# A nanobody against an Azospirillum SirA family protein

The surface covered by the nanobody was mostly helical, with a little adjoining loop. It combined a patch of nonpolar side chains with several lysines and arginines and an aspartate.

Target sequence: MSDHPLDTKGLQCPLPVLRARKAMKAIAVGDTLTVEATDPGSRKDFPAFCDATGNRLLSVEEVGGVLRFVIERLV

Starting nanobody: QVQLVESGGGLVQSGDSLRLSCTASGRTISIDLMGWYRQAPGKRRELVADIYSDVPEDYADSVKGRFTISRDNTKDTVYLQMNSLKPEDTAVYYCNAETFAGFIDYWGKGTQVTVSS

Backbone model:
Amino acid sequence: MSDHPLDTKGLQCPLPVLRARKAMKAIAVGDTLTVEATDPGSRKDFPAFCDATGNRLLSVEEVGGVLRFVIERLV
Amino acid sequence: QVQLVESGGGLVQSGDSLRLSCTASGRTISIDLMGWYRQAPGKRRELVADIYSDVPEDYADSVKGRFTISRDNTKDTVYLQMNSLKPEDTAVYYCNAETFAGFIDYWGKGTQVTVSS
């Protein structure tokens, strides 16, 4: 199982989630996607994205204005 | 619910051009990202090009300079102009559409593109 970085810093809604969905297609089931974002809407959007798509949000962190989401691809 | 219908595939010779189109139909909410993926036998489906609203977002390195994605002003139809085709471009080409509302991912049935040497 591998981790895949995705940088969406500086992008605004809906781009971080759309980019994350595109990246999820390119990784294997069981891999993780680590998304960095600065758009505050990401706090709401990524949990909603995971719930709607059936993927697992493993963690949410914020350091220095950068949000970091770790998402496991389950489907 | 959105349905995607591809057209424009076919058999051509190396160096030829083709233009693919994909029309979204049905009860349409805003479709934010549209694009083309392709899958050759024995290979994984790969992104060819996509377009956010009416601005191209990404192209596969292997098609840069040869393929051009564009989208109709109404944003119901996306096009892929494929120039200088190579046998390596042979694949089933799938239309993809993504919505932010509802986080939904739509796929067409695919259209075959075959490039003979």

All structures and outcomes here were computed, and none was measured. Residues are numbered sequentially along each chain, not by an antibody scheme. Each round altered the parent sequence, meaning the best design up to that point, and was compared with it.

## Round 1: F100Y

The binder's Phe100, in CDR3, lay against the target's Cys13, Pro14, Val17 and Asp45. With tyrosine there, predicted affinity rose, and the swap entered the parent sequence. Tyr100 kept all four contacts and added a hydrogen bond to Asp45. The hydroxyl probably helped by satisfying a polar neighbor while the ring still covered the nonpolar ones.

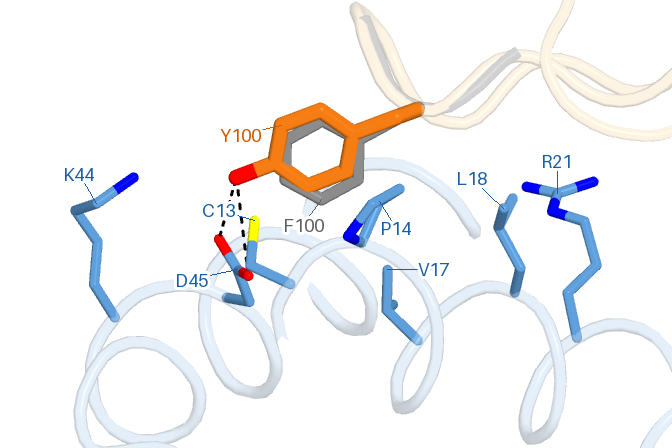
F100Y near the target's Cys13, Pro14, Val17 and Asp45, with the old side chain gray, the new one orange and target residues blue. Dashes in these pictures mark polar contacts in a single prediction; only those that persist from model to model count as bonds in the text.

## Round 2: Y52W

Tyr52, in the binder's CDR2, rested on the target's Pro14, Leu15 and Leu18. Its replacement by tryptophan underperformed badly in silico and was dropped. The complex could not be modelled with confidence. Tryptophan suits nonpolar surfaces in general, but its double ring may have been too bulky here.

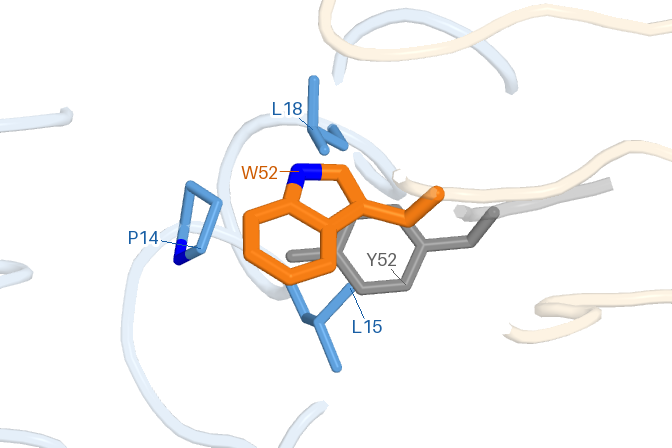
Y52W beside the target's Pro14, Leu15 and Leu18.

## Round 3: F103M and I104P

Both swaps fell in CDR3. Phe103 contacted the target's Val17, Ala48, Phe49 and Ala52 and made a backbone hydrogen bond to Arg21, which the binder's Ile104 only grazed. The pair came out far behind in the prediction, with no reliable binding geometry. Methionine removed a flat ring, while proline restricted the backbone and removed an amide hydrogen. This round could not separate those effects.

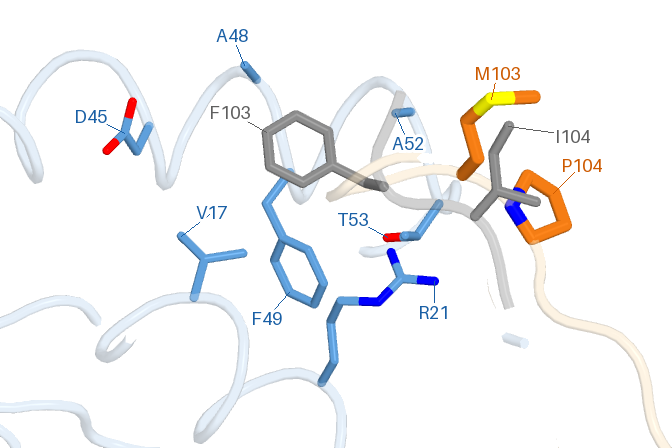
F103M and I104P, with target residues including Val17, Arg21, Ala48 and Phe49.

## Round 4: Y100L and G102L

Leucine replaced two CDR3 residues: Tyr100, with its ring contacts and hydrogen bond to the target's Asp45, and Gly102, which brushed the target's Ala52. The result was much less likely to bind, by the model, and its placement was uncertain. Losing the ring and hydroxyl could have been responsible, as could crowding a turn that needed glycine.

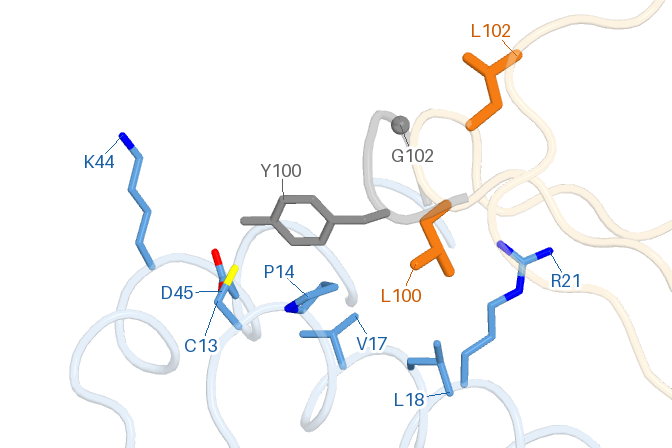
Y100L and G102L, with target residues including Cys13, Pro14, Val17 and Asp45.

## Round 5: Y52N and F103M

This round exchanged the binder's Tyr52, on the target's Pro14, Leu15 and Leu18, for asparagine, and Phe103, on the patch around the target's Phe49, for methionine. Predicted affinity fell sharply, and no trustworthy complex emerged. Removing two rings probably left too little nonpolar contact, although the share of each was unknown.

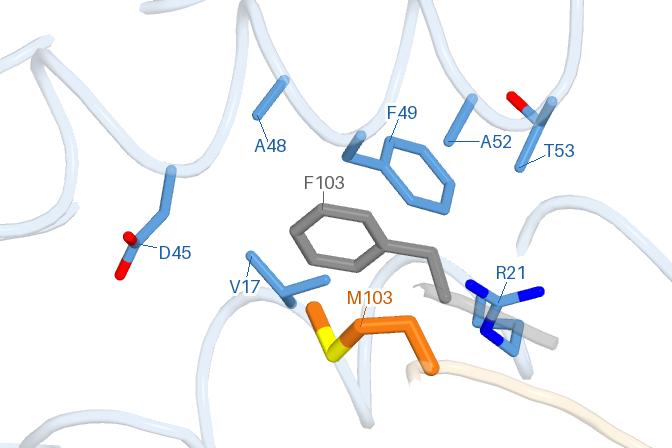
F103M, one of this round's swaps, near the target's Val17, Ala48, Phe49 and Ala52.

## Round 6: Y100R

Arginine took the place of the binder's Tyr100, which covered the target's Cys13, Pro14 and Val17 and bonded to Asp45. The design underperformed by a wide margin in silico and gave no dependable structure. Arginine could in principle pair with Asp45, but a flexible, charged chain was probably a poor substitute for a ring on the nonpolar residues.

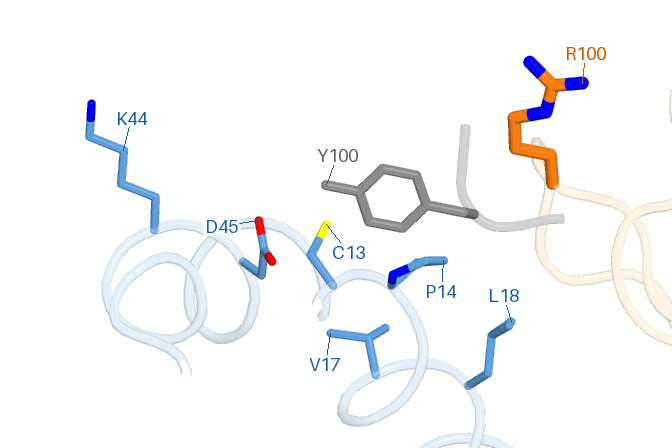
Y100R near the target's Cys13, Pro14, Val17 and Asp45.

## Round 7: Y100D

The same tyrosine, spanning the target's Cys13, Pro14, Val17 and Asp45, was changed to aspartate. This variant came out far behind in the prediction, with its position on the target unresolved. A short carboxylate would cover little of the nonpolar surface and might repel Asp45. With both charges disfavored, the site appeared to prefer a neutral aromatic residue.

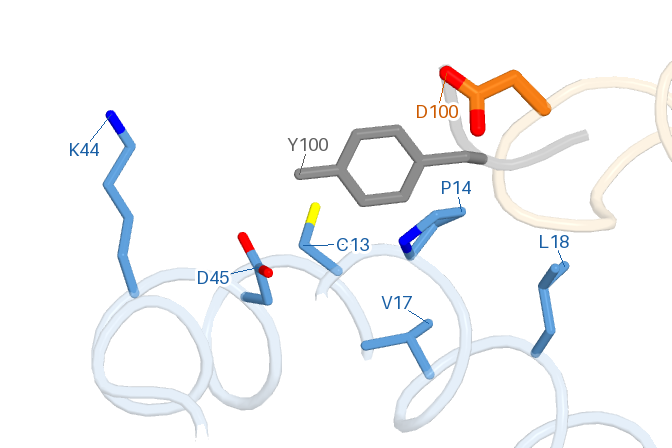
Y100D near the target's Cys13, Pro14, Val17 and Asp45.

## Round 8: F103W

The binder's Phe103, seated against the target's Val17, Ala48, Phe49 and Ala52, became tryptophan. By the model, binding became far less likely. No convincing arrangement was found, which suggested that being aromatic was not enough and that the side chain's size and shape mattered.

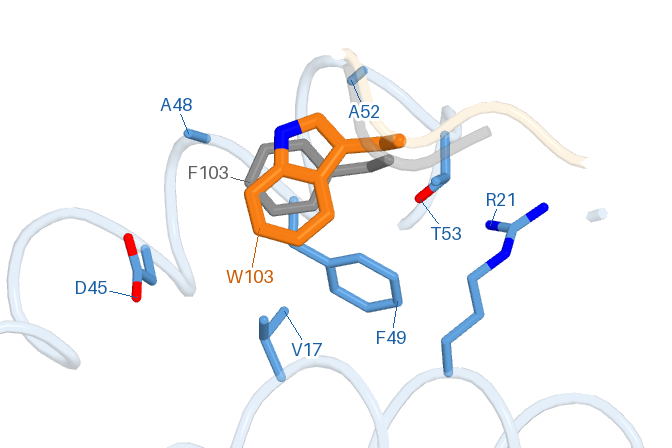
F103W among the target's Val17, Arg21, Ala48, Phe49 and Ala52.

## Round 9: F103M

Methionine was now tried alone in place of Phe103, on the same Val17, Ala48, Phe49 and Ala52 patch of the target. Predicted affinity fell steeply, and the complex was again poorly defined. Since neither a larger ring nor a flexible nonpolar chain served, the patch seemed closely matched to phenylalanine. This swap alone could account for rounds 3 and 5, so they said little about I104P or Y52N.

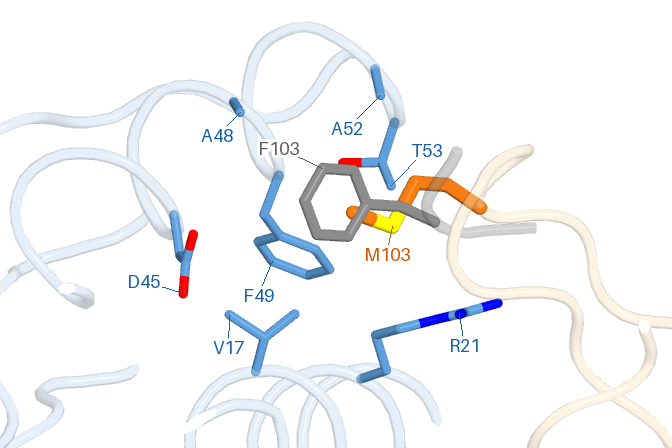
F103M among the target's Val17, Arg21, Ala48, Phe49 and Ala52.

## Round 10: E98V

Glu98, in the binder's CDR3, leaned on the target's Arg21 and formed a salt bridge with Lys25. Valine underperformed in silico, and the parent sequence stayed as it was. Val98 still touched Arg21, but the salt bridge was gone. The binder's Asp105 also lost its packing against Arg21, and Trp107 its packing against Lys25. The short, branched side chain probably reached too little surface to offset these losses.

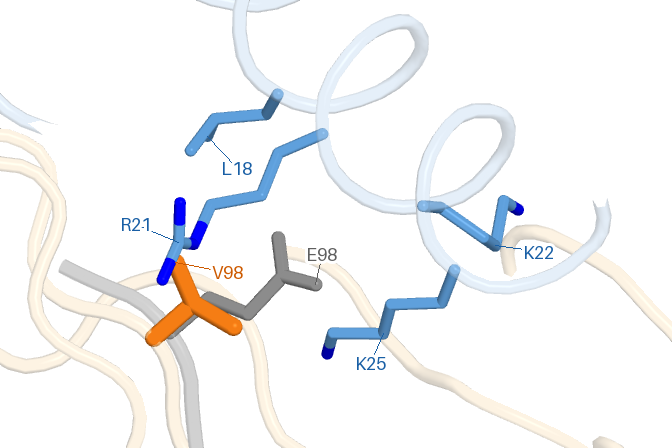
E98V near the target's Leu18, Arg21, Lys22 and Lys25.

## Round 11: D32R and Y52L

The binder's Asp32, in CDR1, touched the target's Leu18, while Tyr52 covered Pro14, Leu15 and Leu18. With arginine and leucine in their places, the design fell far behind in the prediction and had no well-defined binding mode. Added positive charge may have been unwelcome near this basic surface, or leucine may have covered less than the ring. Neither swap was tested alone.

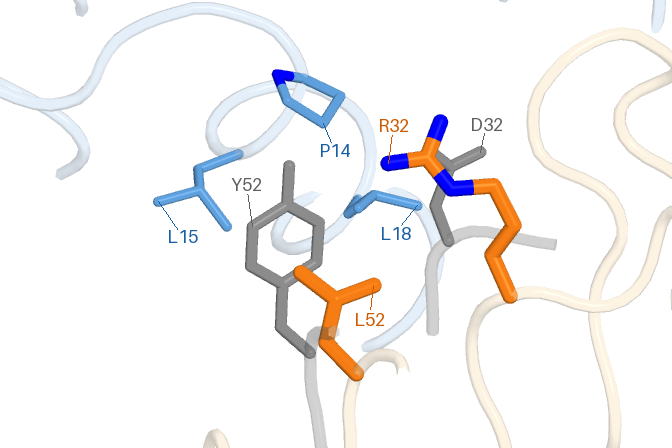
Y52L and D32R near the target's Pro14, Leu15 and Leu18.

## Round 12: E98M

The binder's Glu98, in contact with the target's Arg21 and paired with Lys25, was changed to methionine. The design outperformed the parent sequence in silico and replaced it. Met98 gave up the salt bridge but lay against both Leu18 and Arg21. Its length probably let it reach nonpolar surface that valine missed, and the charge pair proved dispensable.

Other binder contacts shifted too. Asp50 gained packing against Lys22, and Thr99 a backbone hydrogen bond to Arg21. Phe103 came to rest on Arg21 while losing its backbone bond there and its contact with Ala52, and Asp105 stopped packing against Arg21.

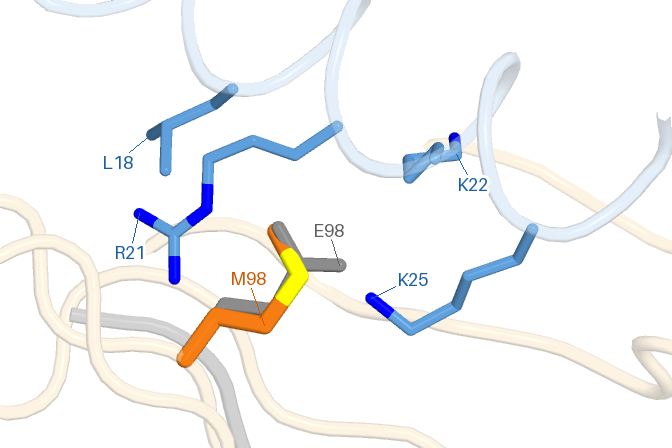
E98M near the target's Leu18, Arg21, Lys22 and Lys25.

## Round 13: S53G

Ser53, in the binder's CDR2, had no consistent contact with the target. Glycine left predicted affinity about level and was not carried forward. It made no consistent contact either, so the serine side chain probably contributed little.

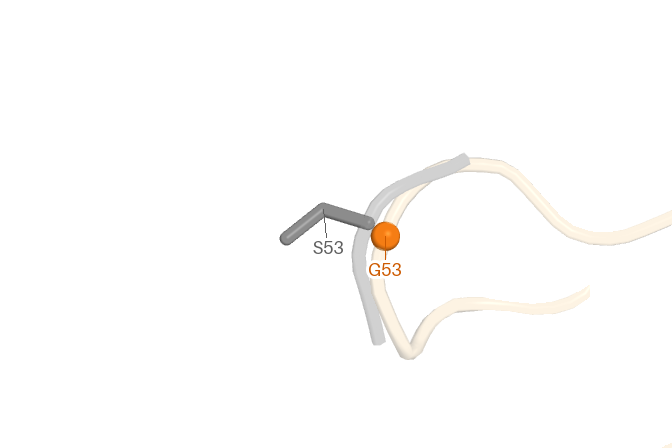
S53G, with no target residue close enough to be drawn.

## Round 14: D58S

Asp58, also in CDR2, formed a salt bridge with the target's Lys22. The serine variant roughly tied with the parent sequence in the prediction and was not adopted. Ser58 hydrogen-bonded to Lys22, while the binder's Glu57 lost a salt bridge to that lysine. A neutral polar partner seemed sufficient, perhaps because the binder's Asp50 still supplied a nearby charge.

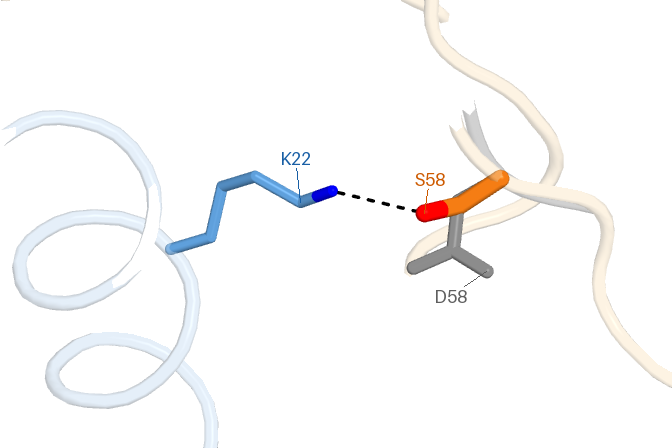
D58S beside the target's Lys22.

## Round 15: S30Y and I104F

Ser30, in the binder's CDR1, made no lasting target contact, and Ile104, in CDR3, bonded to the target's Arg21 through its backbone. With tyrosine and phenylalanine respectively, the design was more likely to bind, by the model, and became the parent sequence. Tyr30 also made no lasting contact, Phe104 kept the backbone bond, and the binder's Asp105 lost a salt bridge to Arg21. These contacts did not explain the gain, and neither swap could be credited alone.

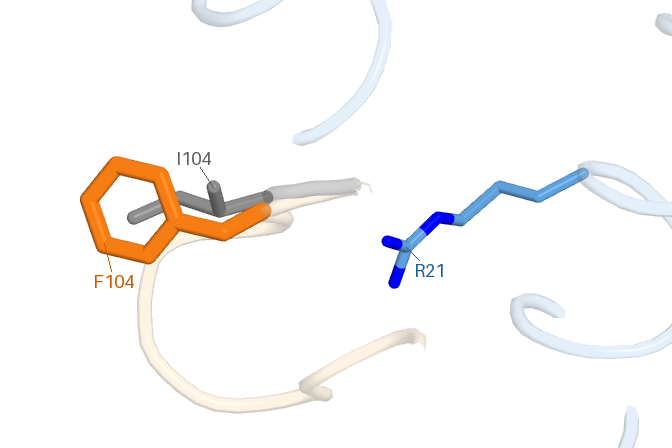
I104F, one of this round's swaps, beside the target's Arg21.

## Round 16: T28I

Thr28, in the binder's CDR1, had no stable contact with the target. Isoleucine made no appreciable difference in silico and was left out. It likewise formed no stable contact, so the added nonpolar surface probably had nothing on the target to meet.

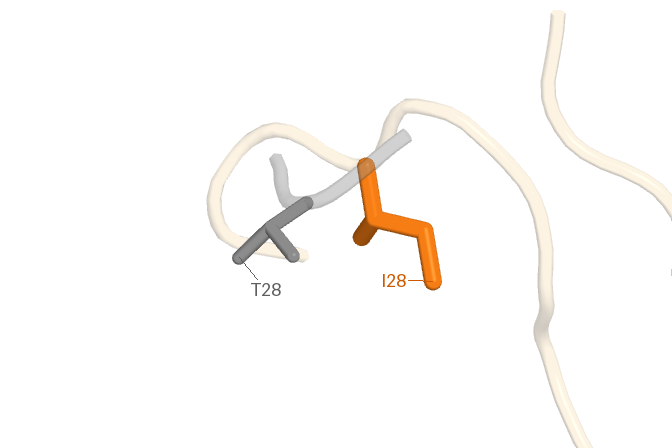
T28I, with no target residue near enough to be shown.

## The design with S30Y, E98M, F100Y and I104F

The best design came from round 15. It finished far ahead of the starting nanobody in the prediction, with a confidently modelled interface.

Final sequence: QVQLVESGGGLVQSGDSLRLSCTASGRTIYIDLMGWYRQAPGKRRELVADIYSDVPEDYADSVKGRFTISRDNTKDTVYLQMNSLKPEDTAVYYCNAMTYAGFFDYWGKGTQVTVSS

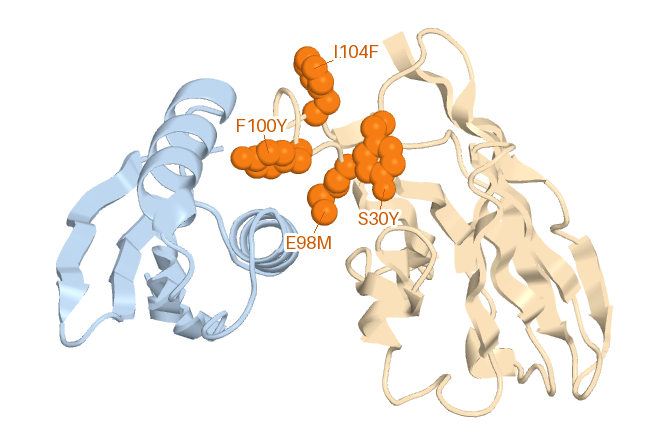
The whole final complex, with the target pale blue, the binder pale orange and side chains that differ from the start as orange spheres.

## What this target wants from a binder

The predictions favored three aromatic residues on the binder: Tyr52 over the target's Pro14, Leu15 and Leu18; Tyr100 over Cys13, Pro14 and Val17, with a hydrogen bond to Asp45; and Phe103 against Val17, Arg21, Ala48 and Phe49. At binder position 98, they preferred a long nonpolar side chain reaching the target's Leu18 and Arg21. Tyr30 and Phe104 were supported only as a pair.

Around this core, the binder's backbone at 99, 103 and 104 bonded to the target's Arg21. Its Asp50 and Asp58 paired with Lys22, Glu57 with Arg19, and Asp105 with Lys25, on which framework residues Tyr37 and Trp107 also rested. Not every charge pair was needed, since serine was tolerated at 58.

The predictions argued against tryptophan at 52 or 103, methionine at 103, arginine or aspartate at 100, and valine at 98. Above all, they favored keeping the three rings and extending contact beside them.